An arginine on a short stretch of target helix, next to a glycine-rich loop with exposed backbone groups, was the most distinctive residue of this site. The target was the formate hydrogenlyase transcriptional activator of Gammaproteobacteria, or possibly one domain of it.

Target sequence: MFPIFLPPLRERPEDIPLLVKSFTSKIAHRLGRNIDSIPADTLRQLSKMEWPGNVRELENVIERAVLLTRGNVLQLSLPDIDYPRFVSATPPETAVSTLREGEEEYQHIMRVLKETNGVIAGPRGAAQRLGLKRTTLLSRMKRLGIDKNDLL

Starting minibinder, 85 residues: GNPNEPGLGKFDRAEVIPMVDGYVSDYLAYVRENGPKASDEAKAALKRDMLADMVDDLKDDVSPALMREARRLADRRFDERVAAL

This is the structural model for those sequences.
Amino acid sequence: MFPIFLPPLRERPEDIPLLVKSFTSKIAHRLGRNIDSIPADTLRQLSKMEWPGNVRELENVIERAVLLTRGNVLQLSLPDIDYPRFVSATPPETAVSTLREGEEEYQHIMRVLKETNGVIAGPRGAAQRLGLKRTTLLSRMKRLGIDKNDLL
Amino acid sequence: GNPNEPGLGKFDRAEVIPMVDGYVSDYLAYVRENGPKASDEAKAALKRDMLADMVDDLKDDVSPALMREARRLADRRFDERVAAL
Repeated sequence: MFPIFLPPLRERPEDIPLLVKSFTSKIAHRLGRNIDSIPADTLRQLSKMEWPGNVRELENVIERAVLLTRGNVLQLSLPDIDYPRFVSATPPETAVSTLREGEEEYQHIMRVLKETNGVIAGPRGAAQRLGLKRTTLLSRMKRLGIDKNDLL
Repeated sequence: GNPNEPGLGKFDRAEVIPMVDGYVSDYLAYVRENGPKASDEAKAALKRDMLADMVDDLKDDVSPALMREARRLADRRFDERVAAL
């Protein structure tokens, strides 16, 4: 069965900036938020994605971004939802992590935990920044002797 | 692996309860960032995101029965702690 109403978003990338702006405005207004701008690079990246969940997936991504944005510029920090082409596959540490000593891993995790004020879960949390599940990060913290309460 | 459940979840109830509290505490930080501007819809959306995040992280390591309990507990504790802000 082929799509009955509209073609897939990957076939009409010119619609994506308009949909993103429309969803952002509608959701921000509903939530009492003031989002003034969307970075042009963000719009371009979203337009290049395949969006296997089509308009529904796009709207969900934008809703999460509005809810989690600080300030007036939309922050699309990262979908654990389906951003499969580029972002999650290239952590900046891949080339270095193969032979790292435990002390370097300790320092890196501590730095990230300080940046997130001990928040681990969520799109601005330490687990997301490190590319790990919350449970995996907690296990590594236990192995390394890190207690997030010590950051206070 | 915990022997408490026939489904052989990796985490037992005693381990999962603190994890629930951790998710609630982490997401409460996002509620605080929205402060007095946080609408009931915004709080509900953050709770949905928290529950989805927790389920995705634990689905392979927690029995179905314990997961249902964890979801109910997370839902209740989020509402309680948000109301106390």

Every structure and outcome here reflects a computed picture of the interface, and none was measured in a lab.

That arginine was target R134, and the loop included target G118 to G125. Binder helix 1 faced this region with Y23, D26, Y27, Y30 and E33. On binder helix 2, E41, R48 and D49 formed salt bridges with target R30, E63 and R64, respectively. Each step made one edit to the current lead, the best design up to that point.

N34L, in binder helix 1, came out ahead of the starting design in the prediction and became the current lead. The asparagine had only grazed target R33 and L67, and the leucine held no consistent contact. The binder shifted, and its D26 lost a salt bridge to target K148. These contacts did not explain the gain.

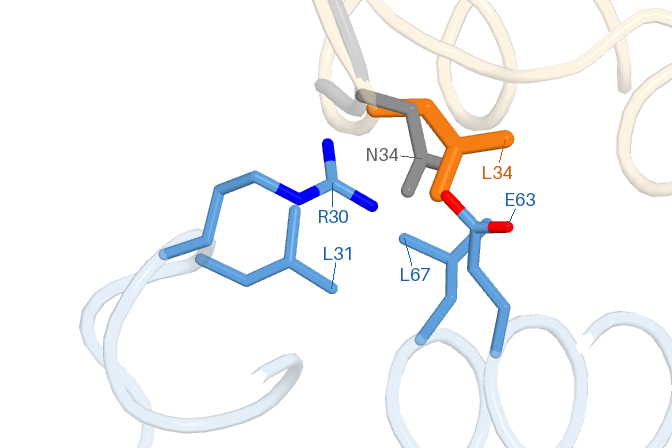
Binder N34L near target R30, L31, E63 and L67, with the old side chain gray, the new one orange and target residues blue. Each close-up shows one of several predicted models, with close polar atoms joined by dashes; the description keeps to bonds found in a majority of the models.

The calculation strongly disfavored Y23T, also in helix 1. The tyrosine had rested against target A121 and R134, and with threonine the binder could not be placed reliably. A short, branched side chain probably could not replace the ring's broad surface.

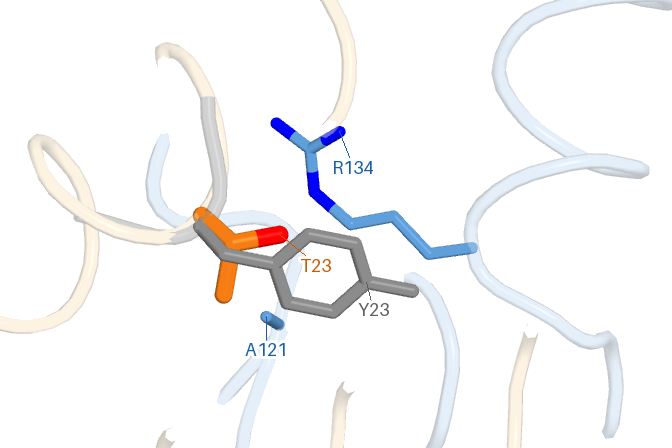
Binder Y23T beside target A121 and R134.

Y30E came out behind in the prediction. In the current lead, this helix 1 tyrosine lay against target V119, G122 and R124 and hydrogen-bonded to the backbone of target A121. Glutamate gave no dependable pose, suggesting that a negative charge near target R124 was no substitute for the ring.

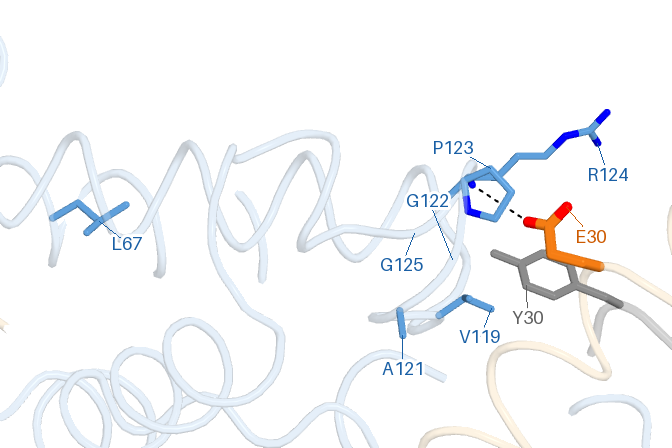
Binder Y30E at target V119 and A121 to G125.

Y30L fell far behind in the prediction. With leucine in place of the tyrosine that lined the target loop, the binder's position was uncertain. Hydrophobicity alone seemed insufficient, perhaps because leucine has neither a flat face nor a hydroxyl.

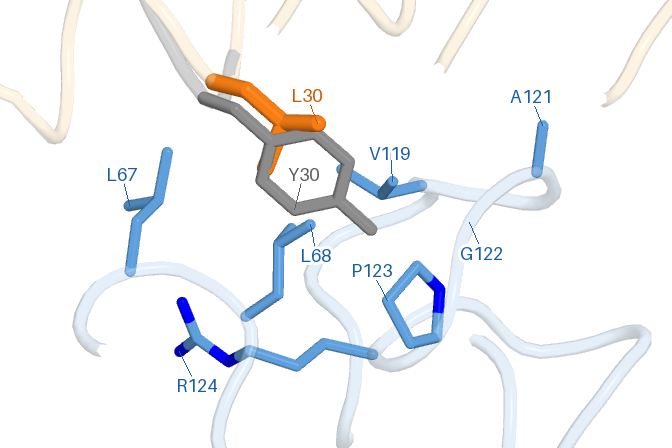
Binder Y30L with target L67, L68, V119 and A121 to R124.

One helical turn earlier, Y27S was heavily disfavored by the calculation. The tyrosine had covered target A121 and G122, while the serine variant found no settled placement. Such small target residues leave the main chain accessible, and serine was probably too short to reach it.

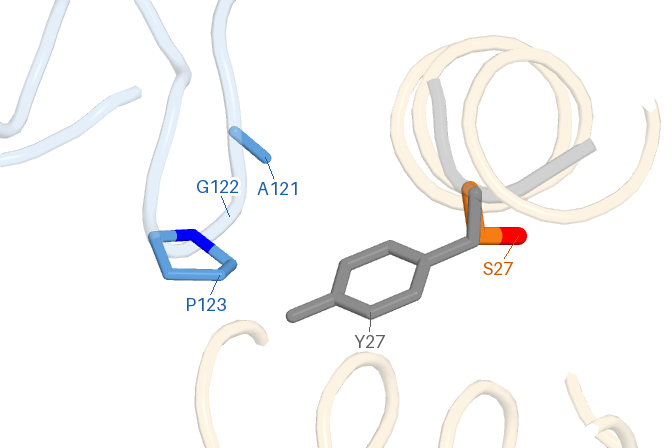
Binder Y27S facing target A121, G122 and P123.

The calculation favored M19L, which joined N34L in the current lead. Both side chains at this helix 1 position touched target T135, although the pose moved. The less flexible leucine may have steadied the helix, but the unchanged partner offered no clear explanation.

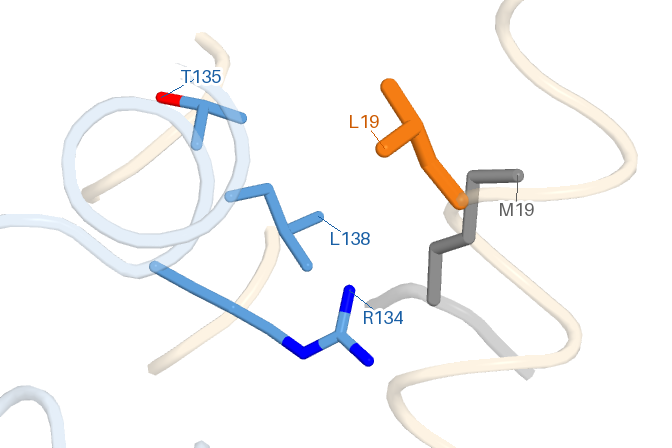
Binder M19L near target R134, T135 and L138.

G22E came out far behind in the prediction. The backbone of this helix 1 glycine had hydrogen-bonded to target R134, and the glutamate variant had no reliable pose. Although glutamate can pair with arginine, adding a side chain may have blocked the close approach that glycine allowed.

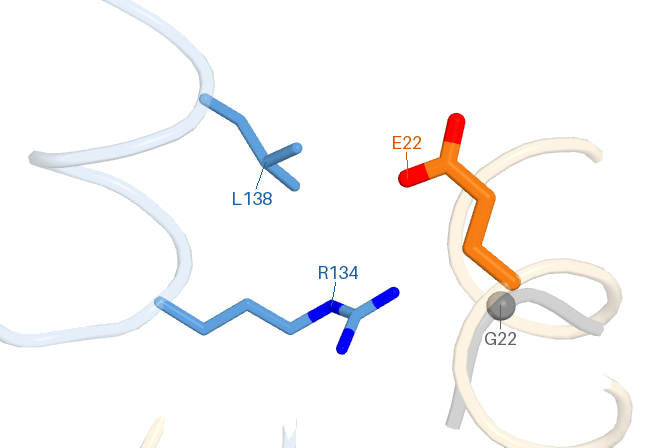
Binder G22E beside target R134 and L138.

Y30M was strongly disfavored by the calculation. By this step, binder Y30 lay across target V119, G122, P123 and R124, with hydrogen bonds to the backbone of target A121, R124 and G125. Methionine left the complex poorly defined, plausibly because its flexible chain could reproduce neither the ring's shape nor its polar tip.

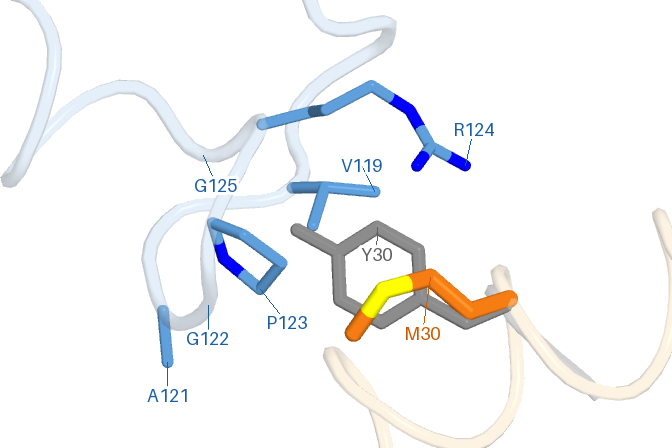
Binder Y30M alongside target V119 and A121 to G125.

D53Y, in binder helix 2, came out far ahead in the prediction and was carried forward. The aspartate had hydrogen-bonded to the backbone of target G122, whereas the tyrosine lay against target A121 and G122. The pose shifted: binder E33 gained a salt bridge to target R70, binder D49 regained one to target R64, and binder D57 came against target R134. The benefit may have come both from covering the loop with another ring and from reseating the binder.

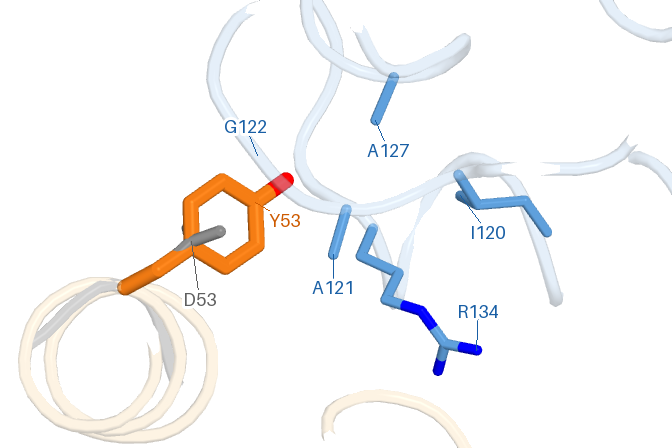
Binder D53Y with target I120, A121, G122, A127 and R134.

D56L came out about level in the prediction and was not kept. This helix 2 aspartate had only brushed target K133, and leucine found no lasting partner. Binder D60 also lost its salt bridge to target K133, which suggested that this pairing contributed little.

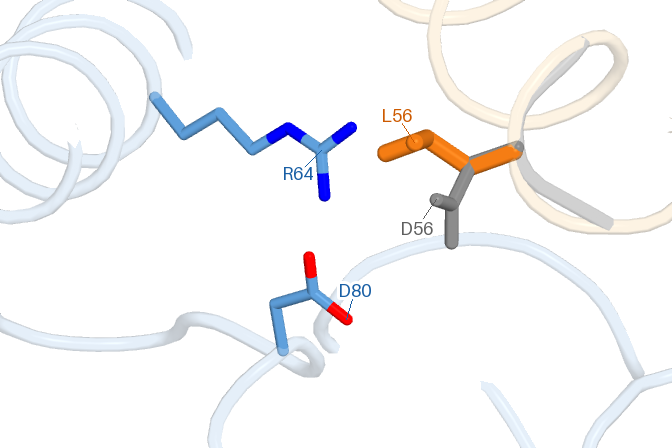
Binder D56L shown with target R64 and D80.

The calculation disfavored L46M in helix 2. Leucine had contacted target L67, and methionine reached both target L67 and L68. The added contact did not account for the decline, though a more flexible side chain may cost more to hold in place.

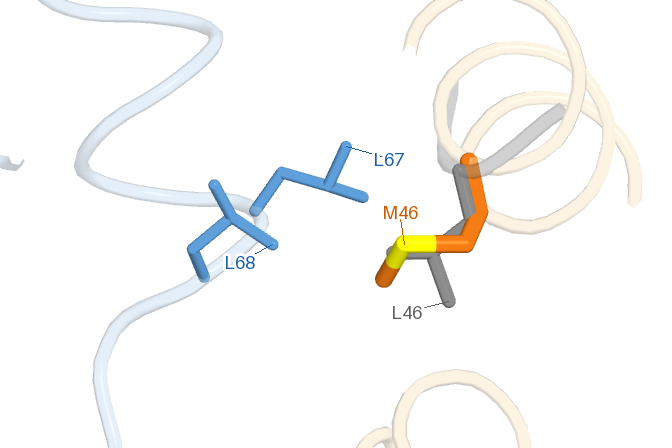
Binder L46M beside target L67 and L68.

D26E finished behind the current lead in the prediction. The helix 1 aspartate had nestled against target V119, I120 and A121, hydrogen-bonded to the backbone of the latter two and formed a salt bridge with target R134. Glutamate kept those polar interactions and added a salt bridge to target K148, but lost touch with target V119. Binder Y53 also gained contact with target R134. The longer side chain probably fitted the loop less snugly despite these additions.

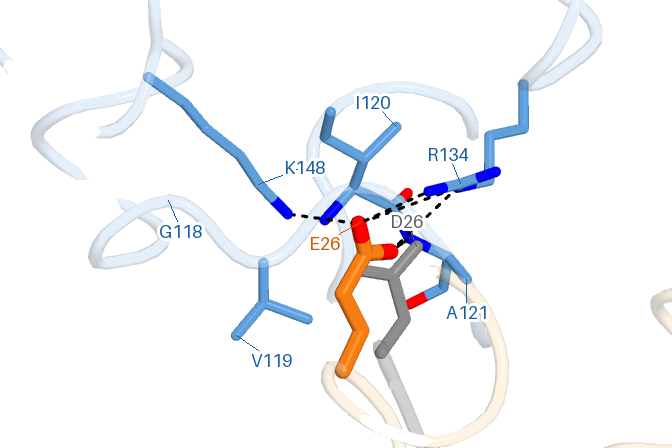
Binder D26E among target G118 to A121, R134 and K148.

D26W was heavily disfavored by the calculation. It removed the carboxylate that linked the target loop backbone to target R134, and no trustworthy pose emerged. The bulky, uncharged indole likely suited neither the space nor its polarity.

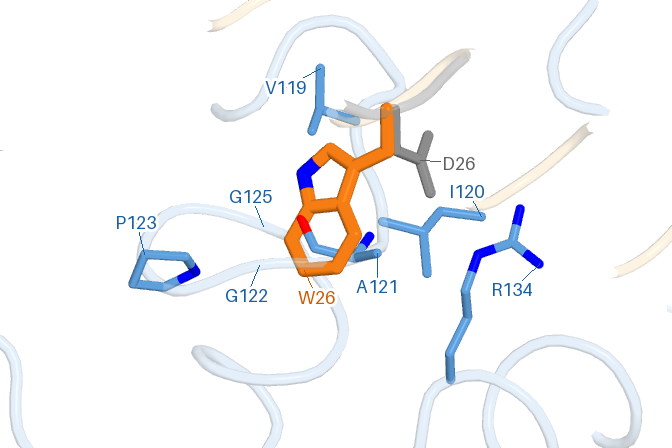
Binder D26W with target V119 to P123, G125 and R134.

In the prediction, D57Y landed far behind. This helix 2 aspartate had touched target K133 and R134 and hydrogen-bonded to the backbone of target R134 and T135. With tyrosine, the binder's placement was unresolved. A small carboxylate can cap exposed amides at the start of a helix, a role the ring probably could not fill.

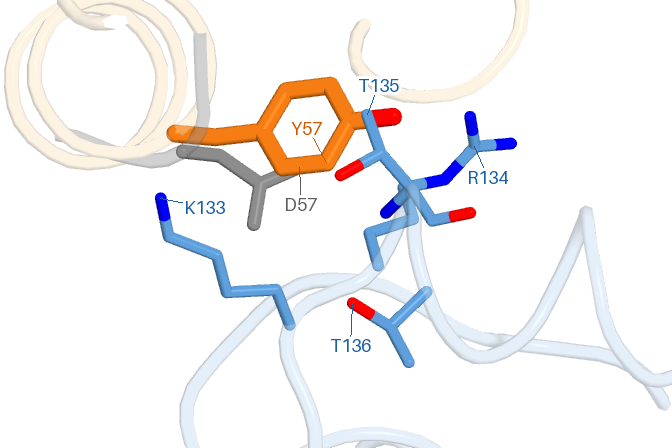
Binder D57Y next to target K133 to T136.

The calculation strongly disfavored D26V. No reliable arrangement replaced the aspartate's bonds to target I120, A121 and R134. Valine is compact but nonpolar, so small size alone appeared insufficient here.

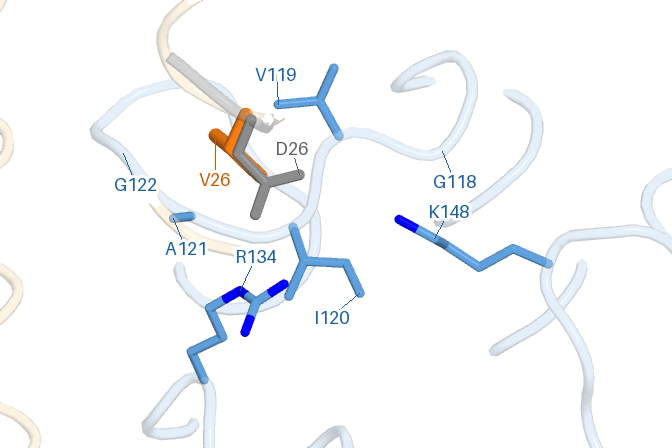
Binder D26V near target G118 to G122, R134 and K148.

D26M came out far behind in the prediction, with no well-defined pose. Methionine can bend to fit a pocket, but it cannot form the aspartate's salt bridge to target R134 or match its backbone hydrogen bonds. Together, the edits at this position pointed to a need for both negative charge and short reach.

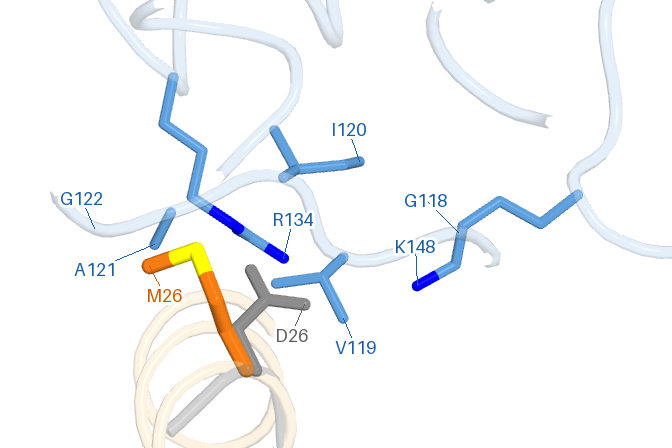
Binder D26M facing target G118 to G122, R134 and K148.

A45Y, in helix 2, left the prediction essentially unchanged, so the current lead kept alanine. The alanine had touched target E63 and L67. Tyrosine retained both and also lay against target R64, hydrogen-bonding to its backbone. There was apparently room for a ring, but the extra contacts brought no evident benefit.

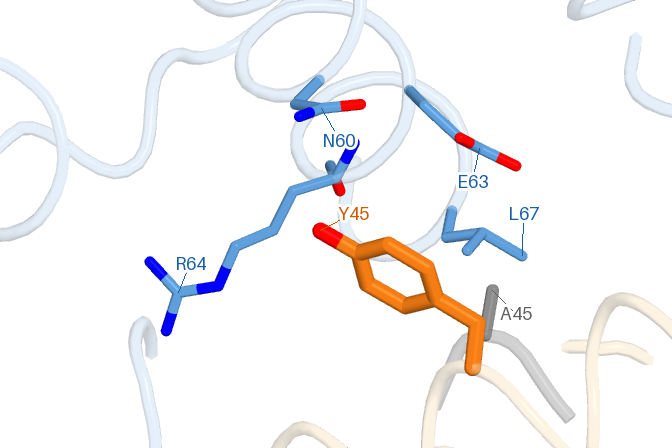
Binder A45Y with target N60, E63, R64 and L67.

Y30I was disfavored by a wide margin in the calculation. Isoleucine touched only target L68, giving up the tyrosine's packing and hydrogen bonds along the target loop. As with glutamate, leucine and methionine, the likely shortcoming was the lack of a hydroxyl-tipped ring.

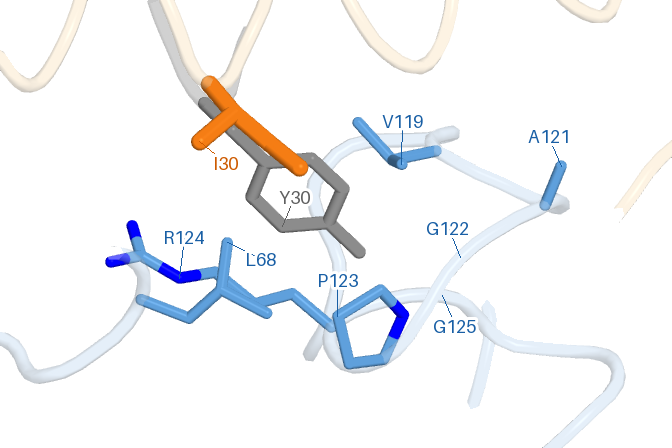
Binder Y30I near target L68, V119 and A121 to G125.

Y27H trailed far behind in the prediction. Histidine kept the tyrosine's contact with target A121 but lost target G122, and the salt bridges from binder E33 to target R70 and binder D49 to target R64 disappeared. Taken with the serine result, this suggested that a larger ring was needed to span the loop and keep the binder seated.

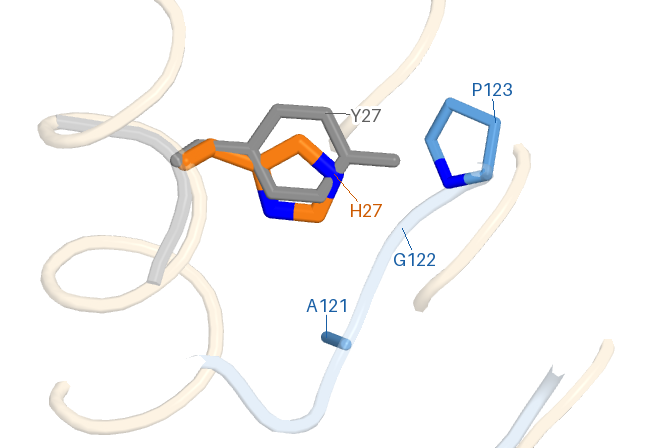
Binder Y27H beside target A121, G122 and P123.

The best design overall carried M19L, N34L and D53Y. It came out far ahead of the start in the prediction, with a confidently modelled interface.

Final sequence: GNPNEPGLGKFDRAEVIPLVDGYVSDYLAYVRELGPKASDEAKAALKRDMLAYMVDDLKDDVSPALMREARRLADRRFDERVAAL

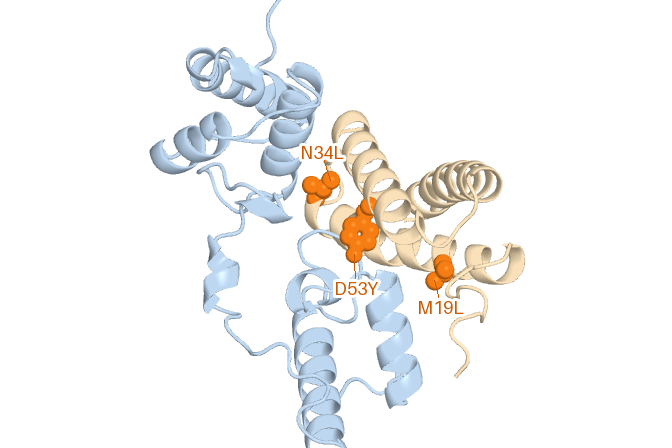
The whole final complex, with the target pale blue, the binder pale orange and the changed binder side chains L19, L34 and Y53 as orange spheres.

The predictions favored a binder that covered the target's glycine-rich loop with aromatic rings and met exposed backbone with short acidic side chains. Binder Y27 and Y53 lay over target A121 and G122, binder Y30 combined packing with backbone hydrogen bonds, and binder Y23 rested on target R134. Aspartate was preferred at binder position 26, between the loop and target R134, and at position 57, against the backbone of target R134 and T135.

Around that core, the calculation preferred leucine at binder positions 19, 34 and 46, the latter two touching target L67 in the final model. Binder E33, E41, R48 and D49 supplied salt bridges, though none was edited to test its worth, and positions 45 and 56 each tolerated a substitution without gain. The predictions argued against shrinking the tyrosines of binder helix 1, lengthening or neutralizing binder D26, putting a ring at binder D57, or replacing binder G22 with glutamate.